Engineer: What surface does the nanobody cover on this target, the UPF0033 domain-containing protein from Salinivibrio?

Target: MECQTLDLRAHVCPMALLLAKRAAASLRAGEQLVILLGDQGAKNDIPTYFTREGFTIAWLDTPASRLHVTKQ

Starting nanobody: QVQLVESGGGLVQAGGSLRLSCAASGRSISSYTMAWFRQAPGKEREFVAAVDLIGFTEYADSVKGRFTISRDNAKNTVFLQMNSLKPEDTAVYYCAAGSYSVSYDRASDYAYWGQGTQVTVSS

Analyst: A mostly helical face. The binder's CDR2 lies on a largely hydrophobic stretch including M15, L18 and A25, while CDR3 reaches from C13 to the charged K21, R52 and E53. Numbering is sequential along each chain, with no antibody scheme. All structures and outcomes here are predictions, with no measured affinity behind them.

Engineer: What do the binder replacements E58->D and S101->Y do?

Analyst: The variant comes out about level in the prediction, so the start remains the baseline. Shortening E58 loses a faint touch on target A25. Where serine only grazed the target, Y101 lies against L17, D45, Y49 and R52, hydrogen bonding with the latter two. That extra contact brings the pair no net gain.

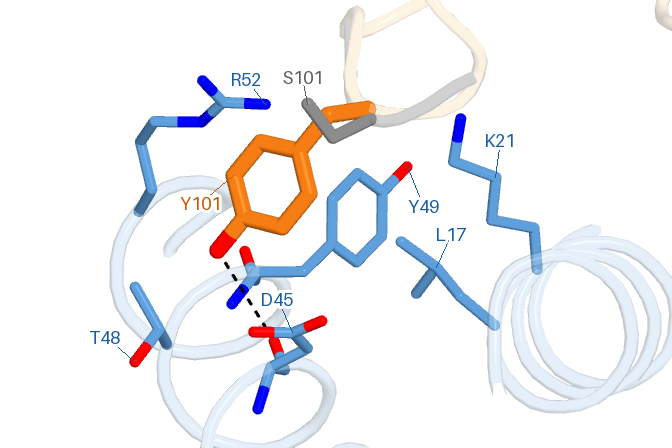
S101->Y near target L17, D45, Y49 and R52, with the old side chain gray, the new one orange and target residues blue. Throughout, dashed lines are the polar contacts of just the one model drawn; the discussion ignores those that don't recur across predictions.

Engineer: And G55->M with S101->K?

Analyst: This comes out far ahead in the prediction and becomes the baseline. Position 55 has no lasting target contact either way, but K101 forms a salt bridge with target D45. Charge pairing plausibly helps, though M55 may contribute indirectly.

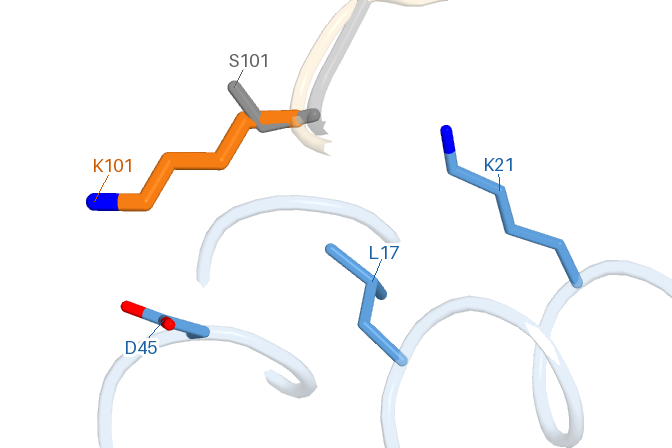
S101->K beside target L17, K21 and D45.

Engineer: What about K101->L and R106->T?

Analyst: The pair falls behind in the prediction. L101 trades the D45 salt bridge for a backbone hydrogen bond to target R52. R106 bridged to target E53, despite sitting near the like-charged R52, whereas T106 makes no stable contact. Losing either charge pair could explain the drop.

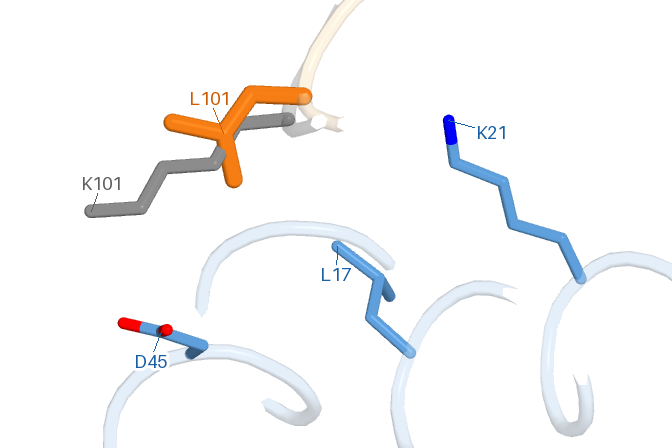
K101->L with target L17, K21 and D45.

Engineer: How do L53->E and S103->G fare?

Analyst: They come out far ahead in the prediction, giving a new baseline that also keeps M55 and K101. Binder E53 still rests on target L18 but loses leucine's contact with P14. G103 gives up serine's hydrogen bond to target E53, which now sits near the like-charged binder D109. These contacts don't explain the gain, though glycine might ease the loop's fit.

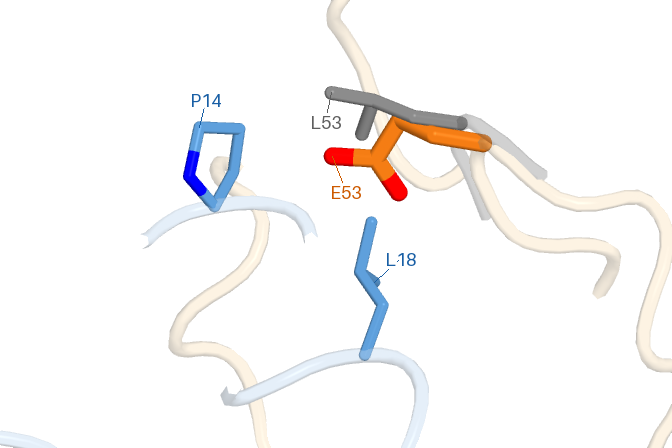
L53->E next to target P14 and L18.

Engineer: What happens with D52->I and V102->R?

Analyst: The prediction puts them far behind, with no reliable placement on the target. Binder D52 lay against target L18, and V102's backbone hydrogen bonded to target K21. Arginine may be unwelcome near that lysine, but the isoleucine could also be responsible.

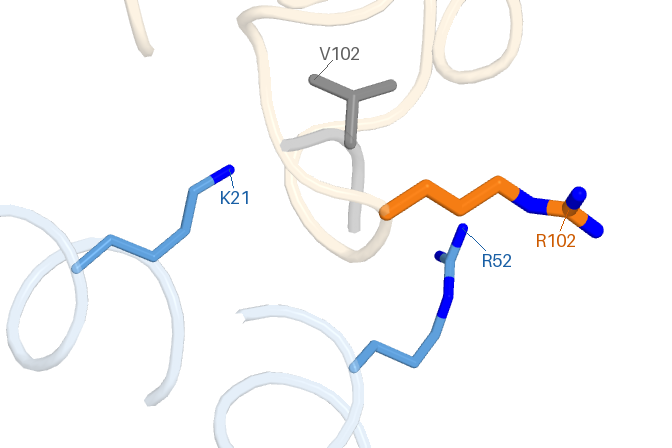
V102->R overlaid on the earlier pose, with target K21 and R52.

Engineer: Suppose the binder takes F56->A and D109->E?

Analyst: It lands far behind in the prediction, its position uncertain. Alanine lacks the ring that covered target R22 and A25. Glutamate keeps the charge D109 used to pair with target R52, but its extra length could misplace it.

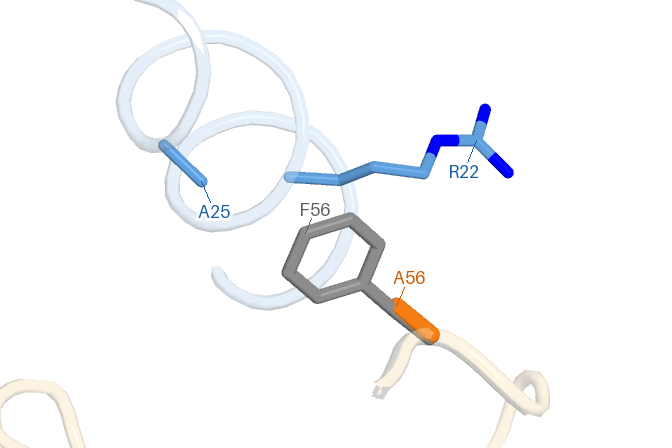
F56->A overlaid on the earlier pose, with target R22 and A25.

Engineer: And Y100->L with D109->M?

Analyst: Far behind in the prediction, without a dependable pose. Y100 nestled against target C13, P14, L17 and L18, hydrogen bonding to D45 and, through its backbone, K21. Leucine has neither ring nor hydroxyl, and neutral methionine cannot form a salt bridge with target R52.

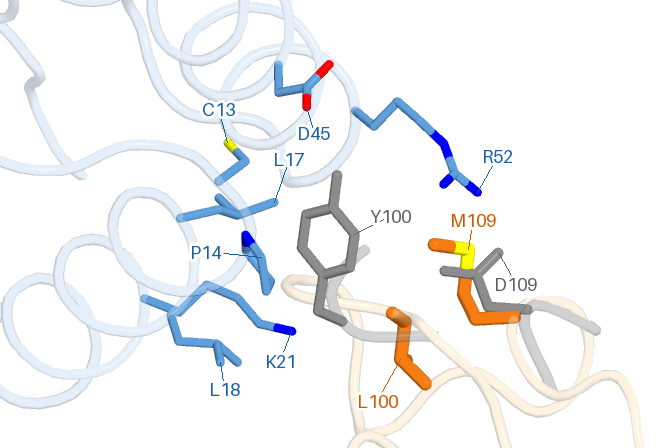
Y100->L and D109->M overlaid on the earlier pose, with target P14, L17, D45 and R52.

Engineer: Where do D52->G and Y104->F come out?

Analyst: Far behind the baseline in the prediction, with no settled docking. Glycine removes the side chain that met target L18. Phenylalanine keeps the ring that lay along target K21 but drops the hydroxyl. Their effects can't be separated.

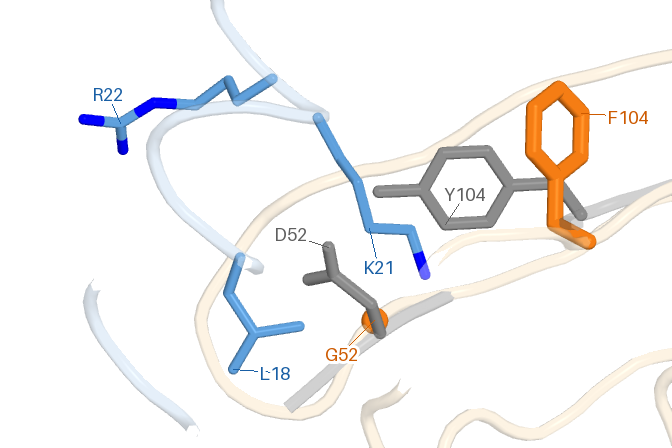
Y104->F and D52->G overlaid on the earlier pose, with target L18, K21 and R22.

Engineer: What about tyrosines, F56->Y and D109->Y?

Analyst: This variant trails far behind in the prediction and cannot be placed confidently. Position 56 adds a hydroxyl to the ring that faced target R22 and A25, while 109 exchanges target R52's acidic partner for neutral bulk. Either could disturb the fit.

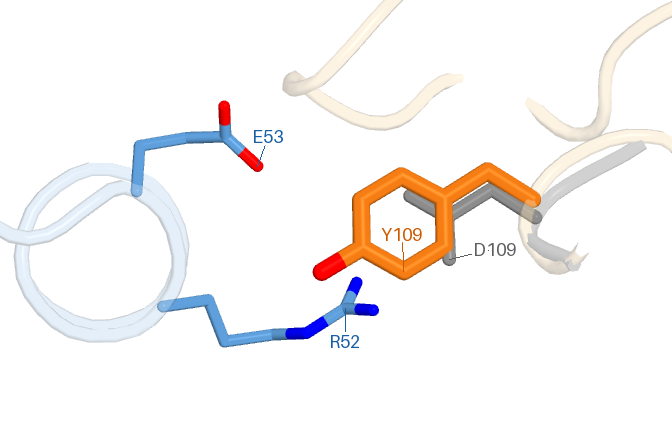
D109->Y overlaid on the earlier pose, with target R52 and E53.

Engineer: And F56->Y paired with K101->I?

Analyst: The prediction leaves it far behind, with no trustworthy pose. In this baseline K101 only brushes the target, D45 included, so a broken salt bridge is a doubtful explanation. Branched isoleucine may strain the loop, or the hydroxyl at 56 may fit poorly.

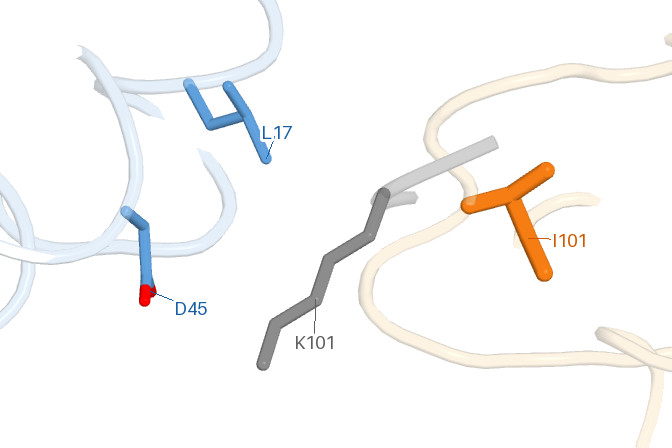
K101->I near target L17 and D45.

Engineer: What comes of D52->N and E53->P in the binder?

Analyst: They come out far behind in the prediction, and the docking is unresolved. Both original residues touched target L18. Asparagine removes a charge at similar size, while proline restricts the backbone and might reshape CDR2.

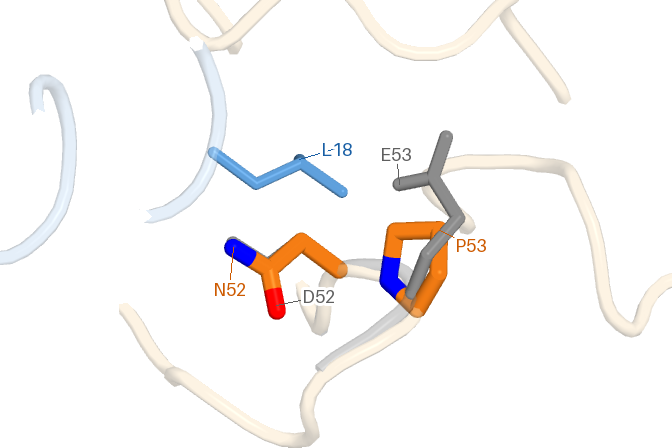
Binder E53->P and D52->N overlaid on the earlier pose, with target L18.

Engineer: How about I54->N with F56->V?

Analyst: That puts the variant far behind in the prediction, lacking a clear placement. I54 sat among target M15, L18 and L19, a greasy patch that polar asparagine probably suits poorly. Valine offers less surface than phenylalanine to R22 and A25.

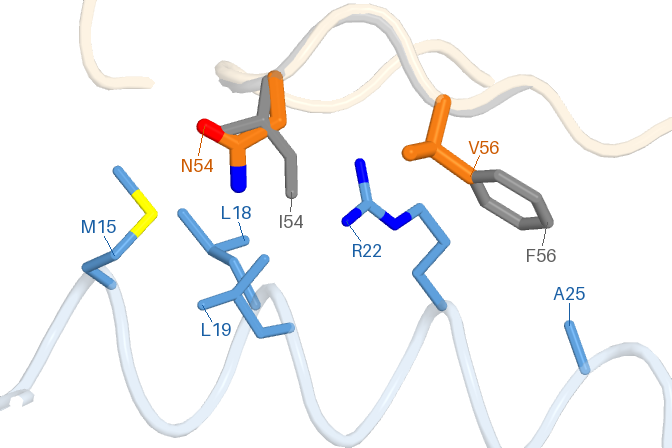
I54->N and F56->V overlaid on the earlier pose, with target M15, L18, L19, R22 and A25.

Engineer: And binder E53->D with Y100->F?

Analyst: Conservative as they are, they end up far behind in the prediction, with no firm pose. Aspartate has less reach toward target L18, and phenylalanine lacks the hydroxyl to bond with target D45. That bond may matter, but it isn't tested alone.

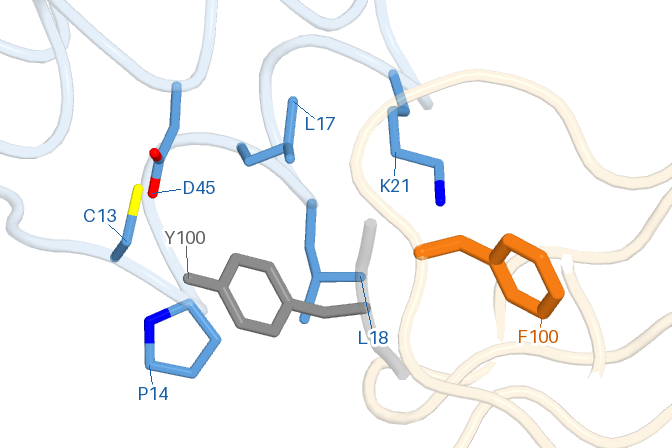
Y100->F overlaid on the earlier pose, with target P14, L17, L18 and D45.

Engineer: What do binder E53->L and V102->P give?

Analyst: A variant far behind in the prediction, with its placement in doubt. Leucine at 53 was compatible with docking against target L18 earlier, so suspicion leans toward proline, which could distort the backbone that bonded to target K21.

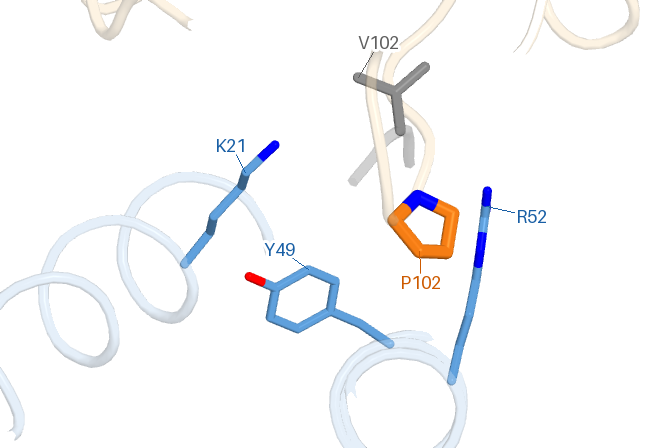
V102->P with target K21, Y49 and R52.

Engineer: How does I54->M do alongside Y104->S?

Analyst: The pair is far behind in the prediction and has no convincing pose. Methionine remains hydrophobic for target M15, L18 and L19, though it is more flexible. Serine removes the ring that lay against target K21, perhaps the greater loss.

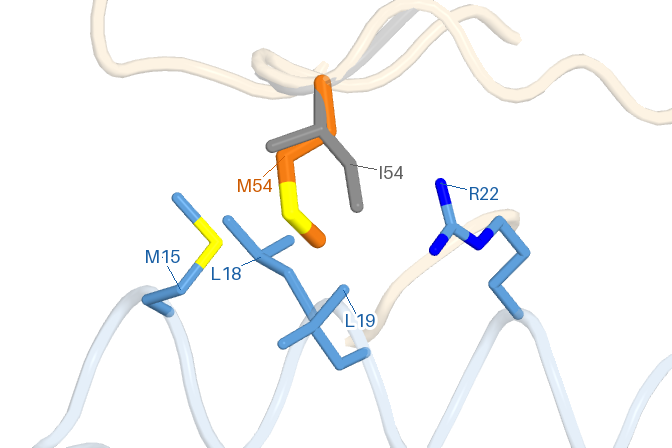
I54->M overlaid on the earlier pose, with target M15, L18, L19 and R22.

Engineer: And binder E53->F with D109->G?

Analyst: They drop far behind in the prediction, and no docking is reliable. Phenylalanine brings bulk where glutamate met target L18, while glycine removes the salt bridge partner of target R52. Crowding or lost charge could each account for it.

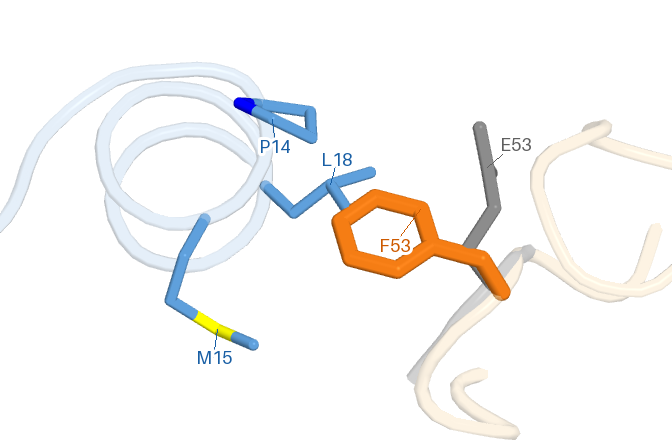
Binder E53->F overlaid on the earlier pose, with target P14, M15 and L18.

Engineer: What about K101->N and G103->R?

Analyst: This comes out far behind in the prediction, although it still docks. N101 makes a backbone hydrogen bond to target R52, and R103 forms a salt bridge with target E53, which glycine merely skimmed. Binder D105 no longer sits near that glutamate, but R106 loses its hydrogen bond to R52's backbone. The new bridge may come at the cost of rearranging CDR3.

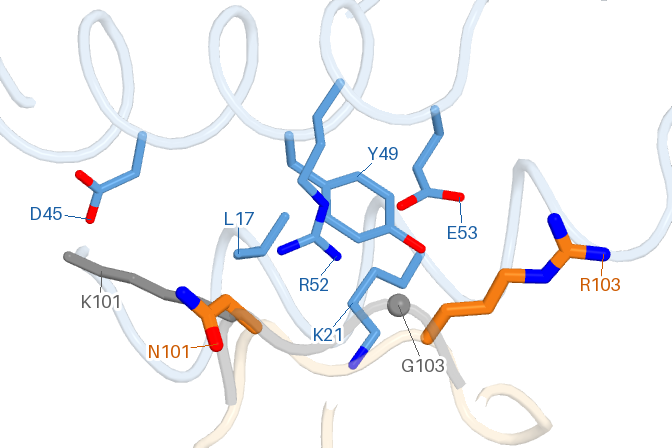
K101->N and G103->R with target D45, Y49, R52 and E53.

Engineer: And Y100->V with G103->N?

Analyst: The prediction has them far behind, with no secure placement. Valine probably cannot match tyrosine's spread over target C13, P14, L17 and L18, and has no hydroxyl for D45. Asparagine adds bulk where glycine passed close to target Y49 and E53.

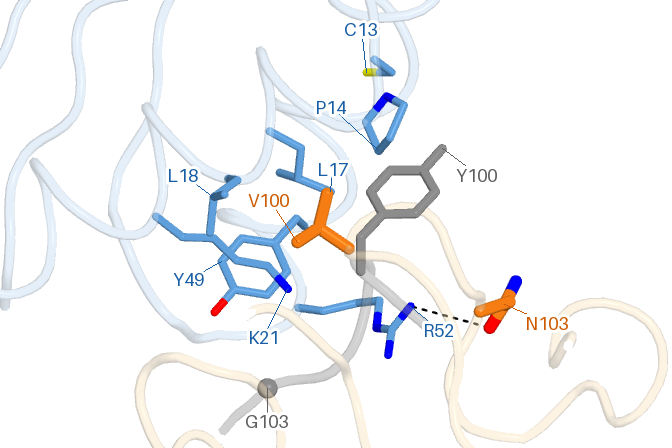
Y100->V and G103->N overlaid on the earlier pose, with target P14, L17, L18 and Y49.

Engineer: Which design is best overall?

Analyst: The one carrying L53->E, G55->M, S101->K and S103->G. It comes out far ahead of the start in the prediction, with a confidently modelled interface.

Final nanobody: QVQLVESGGGLVQAGGSLRLSCAASGRSISSYTMAWFRQAPGKEREFVAAVDEIMFTEYADSVKGRFTISRDNAKNTVFLQMNSLKPEDTAVYYCAAGSYKVGYDRASDYAYWGQGTQVTVSS

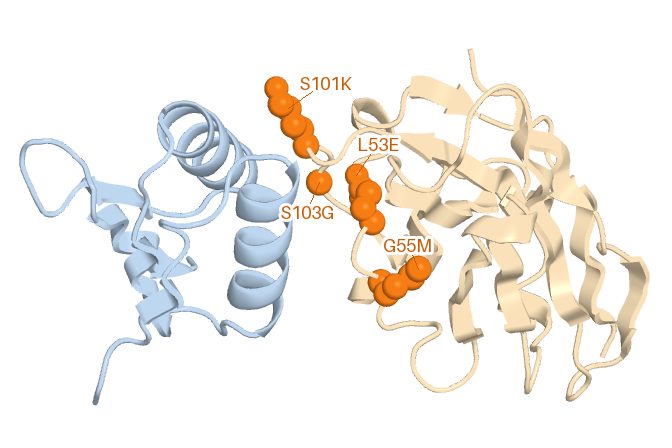
The whole final complex, target pale blue and binder pale orange, with side chains that differ from the start as orange spheres.

Engineer: So what does this target want from a binder?

Analyst: In CDR2, the predictions favor hydrophobic I54 on target M15, L18 and L19, phenylalanine at 56 over R22 and A25, and the binder's acidic D52 and E53 beside L18. In CDR3, they favor tyrosine at 100 for the patch around target P14 and for D45, with V102's backbone and Y104's ring meeting K21. Binder R106 and D109 supply opposite charges for target E53 and R52, while lysine at 101 and glycine at 103 accompany the gains.

They argue against shrinking the aromatics, neutralizing those charges, putting proline in the loops or enlarging 103, and added contacts alone promise nothing. Since every variant pairs replacements, these preferences for individual positions remain inferences.